The target is an NYN domain-containing protein from Eubacteriales.

Target sequence: MKTAILVDGGFYTRRAQKVFGDISAKDRATELVNYCKRHLNSHGENNDLYRIFYYDCPPTSKRIYHPFLQKQVEQIILISGDSDFVSAAKLARREGIDFILDPLGAPIKPDLFEHIDGLRTCDKAYTQNVTAIHKK

Starting antibody Fv, with each chain numbered sequentially: VH: QVQLQQSGSELVRPGASVKLSCKASGYNLTYVTMHWVKQRPGQGLEWIGTIRPATERIYYDEKFKNKATLTVDTSSSTAFMQLSSLTSEDSAVYFCTRIDLRRIPGQGFDYWGQGTLVTVSA VL: QAVVTQESALTTSPGETVTLTCRSSTGAVTENNYANWVQEKPDHFFTGLIGDMGVRLPGVPARFSGSLIGHKAALTITGAQTEDESVYFCALPGNRHWVFGGGTKLTVL

Predicted structure:
Amino acid sequence: MKTAILVDGGFYTRRAQKVFGDISAKDRATELVNYCKRHLNSHGENNDLYRIFYYDCPPTSKRIYHPFLQKQVEQIILISGDSDFVSAAKLARREGIDFILDPLGAPIKPDLFEHIDGLRTCDKAYTQNVTAIHKK
Amino acid sequence: QVQLQQSGSELVRPGASVKLSCKASGYNLTYVTMHWVKQRPGQGLEWIGTIRPATERIYYDEKFKNKATLTVDTSSSTAFMQLSSLTSEDSAVYFCTRIDLRRIPGQGFDYWGQGTLVTVSA
Amino acid sequence: QAVVTQESALTTSPGETVTLTCRSSTGAVTENNYANWVQEKPDHFFTGLIGDMGVRLPGVPARFSGSLIGHKAALTITGAQTEDESVYFCALPGNRHWVFGGGTKLTVL
Repeated sequence: MKTAILVDGGFYTRRAQKVFGDISAKDRATELVNYCKRHLNSHGENNDLYRIFYYDCPPTSKRIYHPFLQKQVEQIILISGDSDFVSAAKLARREGIDFILDPLGAPIKPDLFEHIDGLRTCDKAYTQNVTAIHKK
Repeated sequence: QVQLQQSGSELVRPGASVKLSCKASGYNLTYVTMHWVKQRPGQGLEWIGTIRPATERIYYDEKFKNKATLTVDTSSSTAFMQLSSLTSEDSAVYFCTRIDLRRIPGQGFDYWGQGTLVTVSA
Repeated sequence: QAVVTQESALTTSPGETVTLTCRSSTGAVTENNYANWVQEKPDHFFTGLIGDMGVRLPGVPARFSGSLIGHKAALTITGAQTEDESVYFCALPGNRHWVFGGGTKLTVL
């Protein structure tokens, strides 16, 4: 499946720093690219990368949903956990685009959860440090 | 307690349609994907398709995309599968099962319905 | 379409360790394939055992474990019991679908 990966850069950097510690910006970027590659081949999927979109500012639904994506991709993987993406998820649904959220083990809002097609995190280190919410 | 209760067995004629039900209890249907699986005697399991009740997103295996129709009624917490243009090849036991999307890690087919026997007889 | 292959039958004894395997026709199974394991007991009584390759599902005894062995998904029963005599199915995910194996009939004598 042709896949776009959308990254909230601030969110990724803070989560990765908390879980893996401080490293250089260059090494963090390499880590992110490798993490995105895991998403493309995760769950027995055979995905073709369209593009990685990296956002320096917290994205909103209008900033992450680009109109031409509906003609170029079948799946969006969003690495973020702290923005209101309900409108973007609804737009993806109307266009037949799968909307997958990776919150890197952070809790998500119930109203967002009801509008996404999947929820996954591709490194166990992110889920091992989540406290009482995921325990049982 | 999580439970999936399926409708009773069906005896139907070739060319007819049947609508099977799977009533969920003990959880919010919006947490899961619902899946349907076919088992013929002496054969393994065939995955038919899935529905995400919260979004109504549906995927079918290619073999079943013109045979099965998945729907859901969230107000009654019930998933449905309609099988159309029935033939003897559709005689099987049909199961509903779920995956709880909140389980990270540990998403899997954790709870199963008891199955519904469909017999297609001329 | 992928074919998922399991041993057709295995025999073990109470107290022994037995391992069931699951492979894909499309390539090696990896930790990122997130294999599932399901038990069928008599009269079509199905229960989930393992999700995400190695995570025990609710109520599953600790003697059941999932792992990756030699590019195959594996279900290991450590200290098999007579009640473990069942048919065991693996399932492998793909894009927008799942594929079940043919099942392994485990006999415990």

All structures and outcomes here are computed, so every statement about binding is a prediction from a modeled interface and not a measurement.

## Round 1: light P93

The first mutation is P to D at position 93, in light CDR-L3. The mutant is predicted to bind far worse than its parent, the starting design. P93 lies against target H43, whereas the aspartate version yields no reliable model of the complex. Proline offers a nonpolar ring and restrains the loop, and losing either could explain the result.

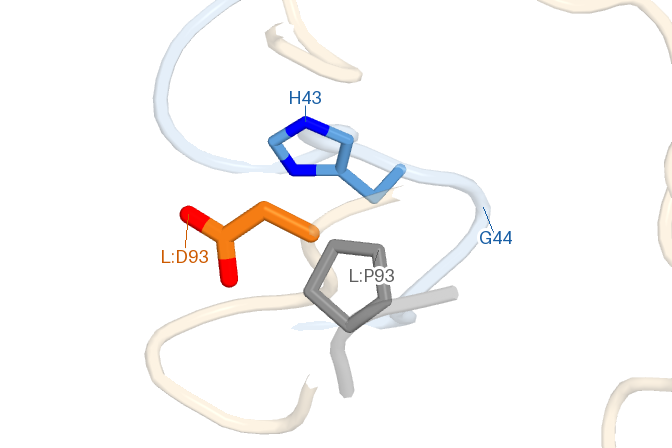
Light P to D at position 93 is shown near target H43 and G44, with the old side chain gray, the new one orange and target residues blue. Here and below, any dashes link polar atoms that lie close in one sampled model; the text counts only contacts that most of the models share.

## Round 2: light G94

Next door, light G to D at position 94 leaves predicted binding about the same. Glycine only grazes target H43, G44 and E45, and aspartate grazes the first two. Nearby, light R96 gains a salt bridge with target E45 but loses its hydrogen bond to the E74 backbone, one of several exchanges that may cancel out. The parent stays.

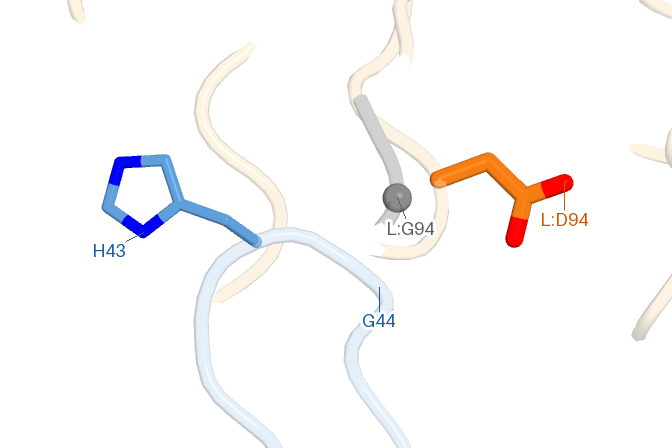
Light G to D at position 94 appears beside target H43 and G44.

## Round 3: heavy T55

With T to E at position 55, in heavy CDR-H2, the antibody is predicted to bind much worse. Threonine rests against target R93 and H115, both in helices; with glutamate, no dependable pose emerges. R93 might seem a good partner for an acid, but target E114 and D117 are also close and may repel it.

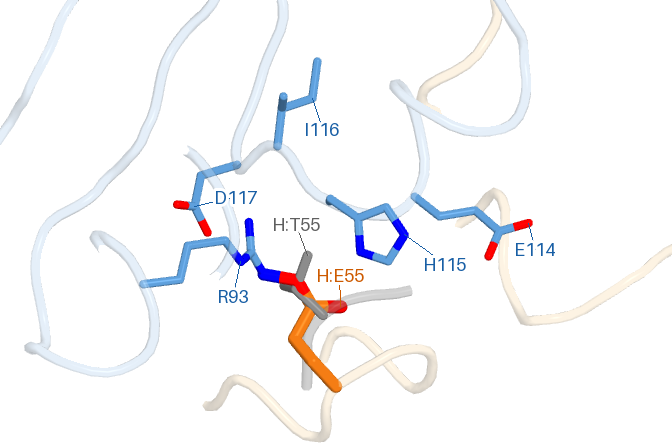
Heavy T to E at position 55 is shown with target R93, E114, H115, I116 and D117.

## Round 4: heavy R52

In the same loop, heavy R to W at position 52 is predicted to bind far worse. Arginine hydrogen bonds to the backbone of target F113 and I116, while the tryptophan complex cannot be modeled with confidence. A rigid indole probably cannot reproduce the reach and multiple donors that arginine offers to backbone carbonyls.

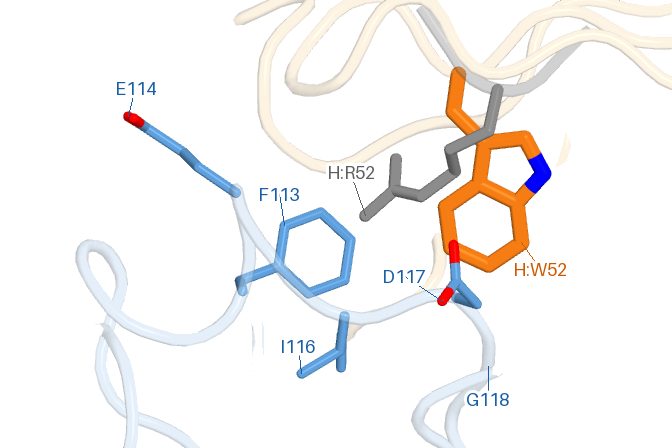
Heavy R to W at position 52 is drawn with target F113, E114, I116, D117 and G118.

## Round 5: heavy Y59 and light R96

This round combines heavy Y to P at position 59 with light R to Y at position 96. The pair is predicted to bind much worse. In the parent, both residues engage D98 on a target strand, Y59 by a hydrogen bond and R96 by a salt bridge. R96 also contacts target M1 and the E74 backbone. The mutant has no credible pose, plausibly because D98 loses these partners, but neither mutation can be blamed individually.

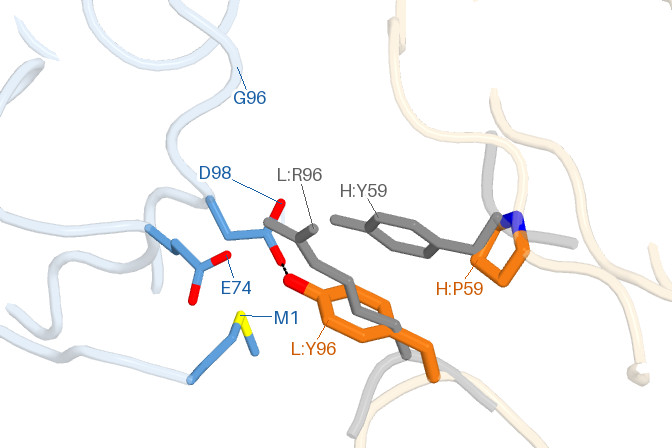
Heavy Y to P at position 59 and light R to Y at position 96 appear with target M1, E74, G96 and D98.

## Round 6: heavy Y31

Heavy Y to D at position 31, in CDR-H1, gives a design that is predicted to bind better. Tyrosine only brushes target F113. Aspartate settles against that ring and forms a salt bridge with target K136. These gains appear to outweigh the like charge of nearby target E114 and the loss of light R96's hydrogen bond to E74. This design becomes the parent.

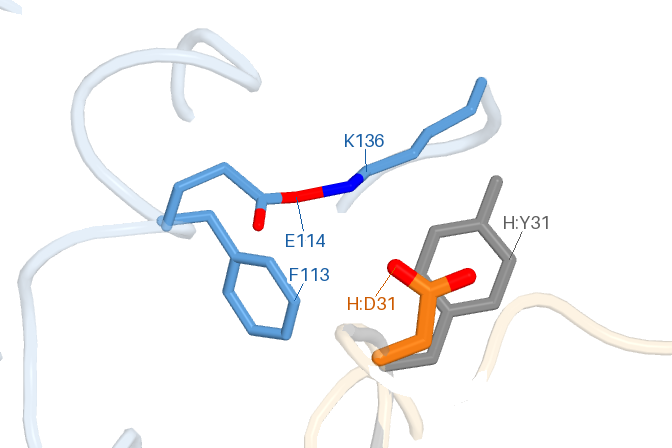
Heavy Y to D at position 31 is shown among target F113, E114 and K136.

## Round 7: light D52

After D to H at position 52, in light CDR-L2, the antibody is predicted to bind better. Aspartate has no stable target contact, and histidine only skims target T121, so direct contact explains little. Elsewhere, heavy R102, heavy I104 and light N32 gain packing against target I133, T121 and C122, respectively, while some contacts with D117 and H43 disappear. Removing the charge may let the surrounding loops seat differently. The mutation is carried forward.

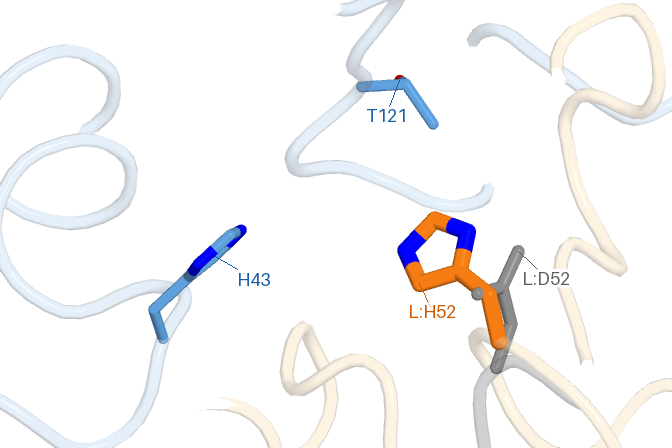
Light D to H at position 52 is drawn with target H43 and T121.

## Round 8: light M53

One residue along, light M to K at position 53 is predicted to bind far worse. Methionine lies along the target loop from T121 to K124, and its backbone hydrogen bonds to K124. Lysine retains only packing against K124. This stretch seems to suit a flexible, uncharged side chain, whereas lysine is costly to shield from water and brings positive charge near K124. The parent keeps methionine.

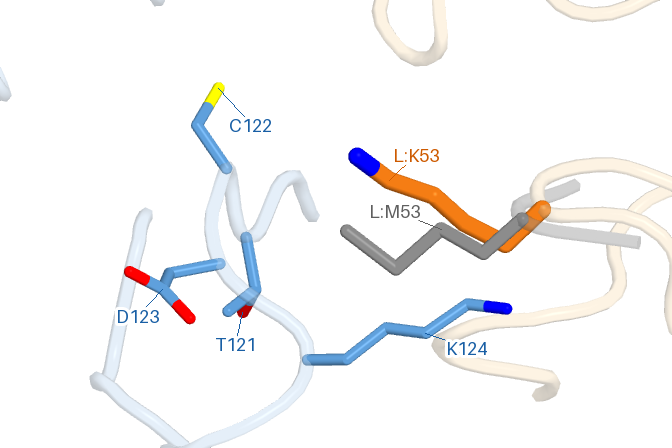
Light M to K at position 53 appears beside target T121, C122, D123 and K124.

## Round 9: heavy R52

With heavy R to I at position 52, the design is predicted to bind much worse. In this parent, arginine hydrogen bonds to the target F113 backbone. Isoleucine packs against target D117 instead, and light N32 loses its packing on C122. As with tryptophan, the likely problem is the missing guanidinium group, so arginine stays.

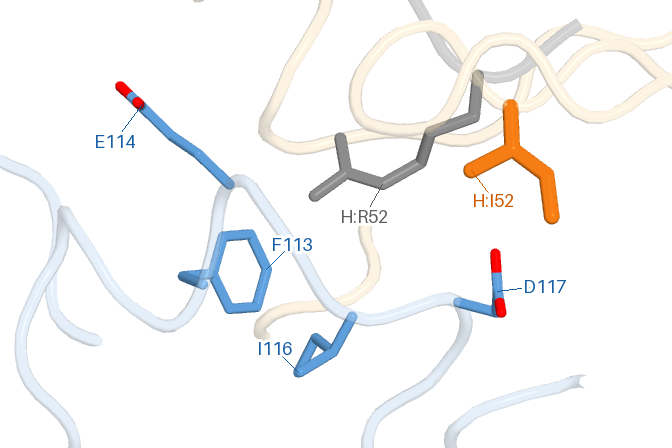
Heavy R to I at position 52 is shown with target F113, E114, I116 and D117.

## Round 10: heavy T30 and T55

Two heavy mutations come together, T to K at position 30 and T to I at position 55. The result is predicted to bind better. T30 makes only glancing contact with target F113 and E114, while K30 packs against E114, a favorable charge match although no salt bridge is seen. I55 keeps threonine's contacts with target R93 and H115 and adds packing on D117. Heavy R52 and Y59 also gain packing on D117 and D98, respectively.

Unlike the glutamate of round 3, isoleucine keeps threonine's branched, uncharged character, which may suit this site. Neither mutation is tested alone, so the credit is shared, and both enter the parent.

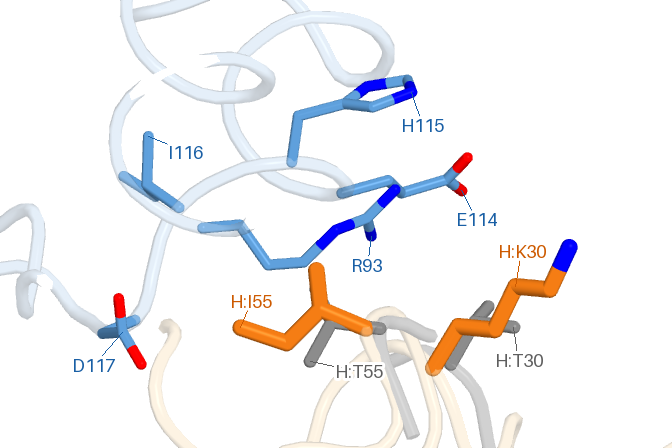
Heavy T to K at position 30 and T to I at position 55 are drawn with target R93, E114, H115, I116 and D117.

## Round 11: light V29

Light V to I at position 29, in CDR-L1, is predicted to bind about as well as the parent. Neither side chain makes lasting contact with the target. Light H97 loses a hydrogen bond to target E45, with little apparent cost. Valine is retained.

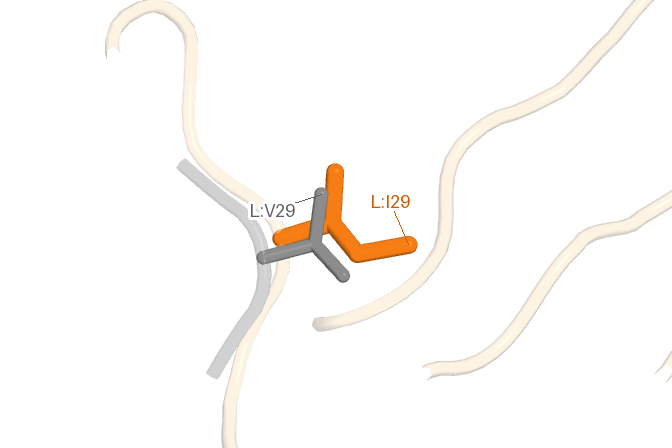
Light V to I at position 29 is shown with no target residue close enough to draw.

## Round 12: heavy R52

For heavy R to Y at position 52, the prediction is far worse binding. The parent's arginine hydrogen bonds to the target F113 and I116 backbone and packs against D117; tyrosine gives no trustworthy pose. Aromatic and aliphatic replacements have all fared badly, suggesting that this site needs a long, positively charged hydrogen bond donor.

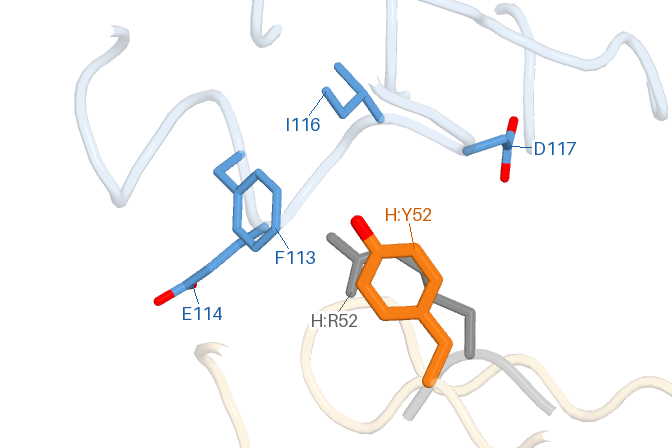
Heavy R to Y at position 52 appears with target F113, E114, I116 and D117.

## Round 13: heavy R57

Heavy R to M at position 57, also in CDR-H2, is predicted to bind much worse. Arginine forms salt bridges with target D98 and D117 and hydrogen bonds to the I97 backbone. Methionine merely grazes D117, the pose shifts, and heavy R52 and Y59 lose their packing on those aspartates. Methionine is also long and flexible, so arginine's charge and donors probably anchor the loop. R57 stays.

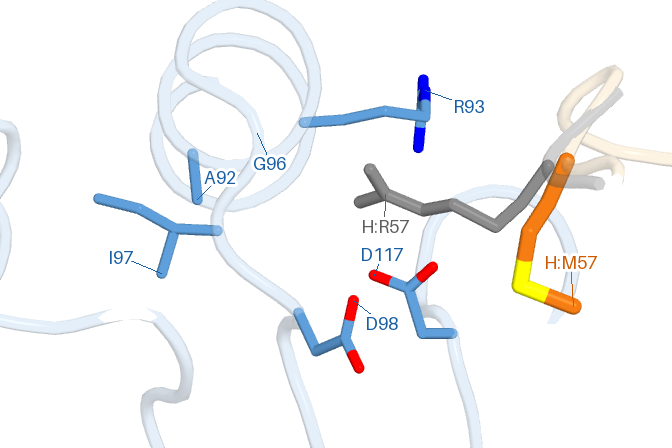
Heavy R to M at position 57 is shown with target A92, R93, G96, I97, D98 and D117.

## Round 14: heavy E56

Predicted binding is essentially unchanged by heavy E to G at position 56. Neither residue holds a target contact, although both flanking residues do. A side chain can evidently be dispensable even within a heavily engaged loop. The parent stands.

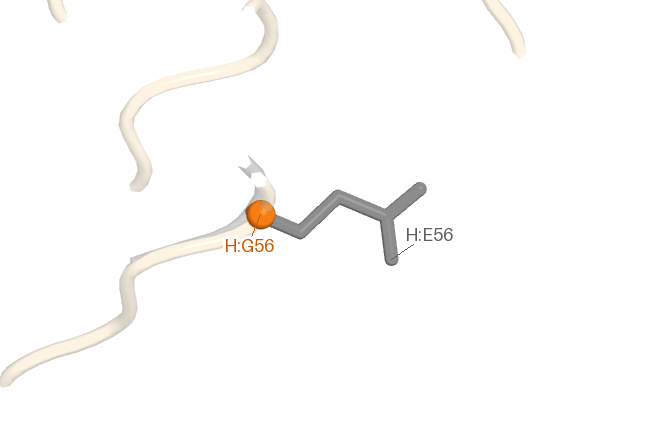
Heavy E to G at position 56 is drawn without target residues, as none lies close enough.

## Round 15: light G94

With light G to N at position 94, the antibody is predicted to bind worse. Glycine skims target H43 and E45, and asparagine skims H43 and G44. Light N95 loses its packing on M1 and its backbone hydrogen bond to E45, and heavy Y59 loses packing on D98, while light N32 and R96 gain polar contacts. The similarly sized aspartate was neutral in an earlier parent, and the contacts do not clearly explain the difference. Glycine stays.

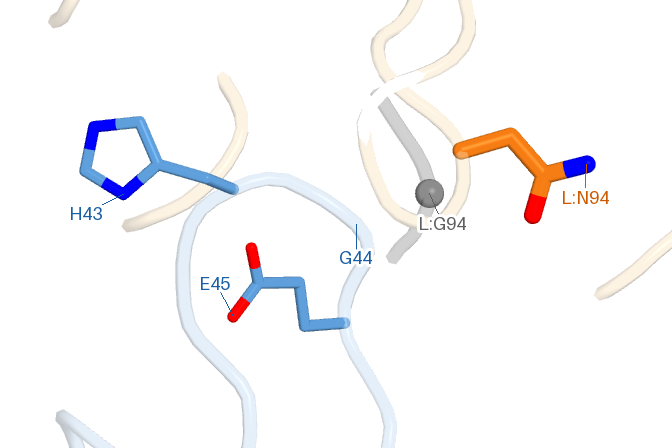
Light G to N at position 94 appears near target H43, G44 and E45.

## The resulting design

The best design comes from round 10. It carries heavy K30, D31 and I55 with light H52, has a confidently modeled interface, and is predicted to bind far better than the start.

Final sequence: VH: QVQLQQSGSELVRPGASVKLSCKASGYNLKDVTMHWVKQRPGQGLEWIGTIRPAIERIYYDEKFKNKATLTVDTSSSTAFMQLSSLTSEDSAVYFCTRIDLRRIPGQGFDYWGQGTLVTVSA VL: QAVVTQESALTTSPGETVTLTCRSSTGAVTENNYANWVQEKPDHFFTGLIGHMGVRLPGVPARFSGSLIGHKAALTITGAQTEDESVYFCALPGNRHWVFGGGTKLTVL

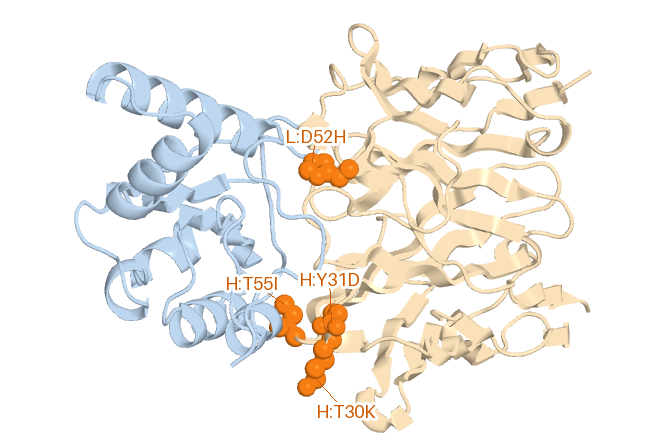
The whole final complex is shown with the target pale blue, the binder pale orange and the side chains that differ from the start as orange spheres.

## What this target wants

The predictions favor arginine at heavy 52, bonding to the target F113 and I116 backbone, and at heavy 57, pairing with D98 and D117. Heavy Y59 and light R96 also engage D98 and are best retained, though they are tested only together.

Around target F113 and E114, the models favor a small acidic residue at heavy 31 and lysine at heavy 30, the latter in combination with isoleucine at heavy 55 against R93 and H115. On the light chain, they favor proline at 93 against target H43, methionine at 53 along T121 to K124, and histidine over aspartate at 52.

The changes predicted to hurt are uncharged replacements for either heavy arginine, an acid at heavy 55 or light 93, lysine at light 53 and, less severely, asparagine at light 94. The mutations tried at light 29 and heavy 56, which lack steady target contact, make little predicted difference.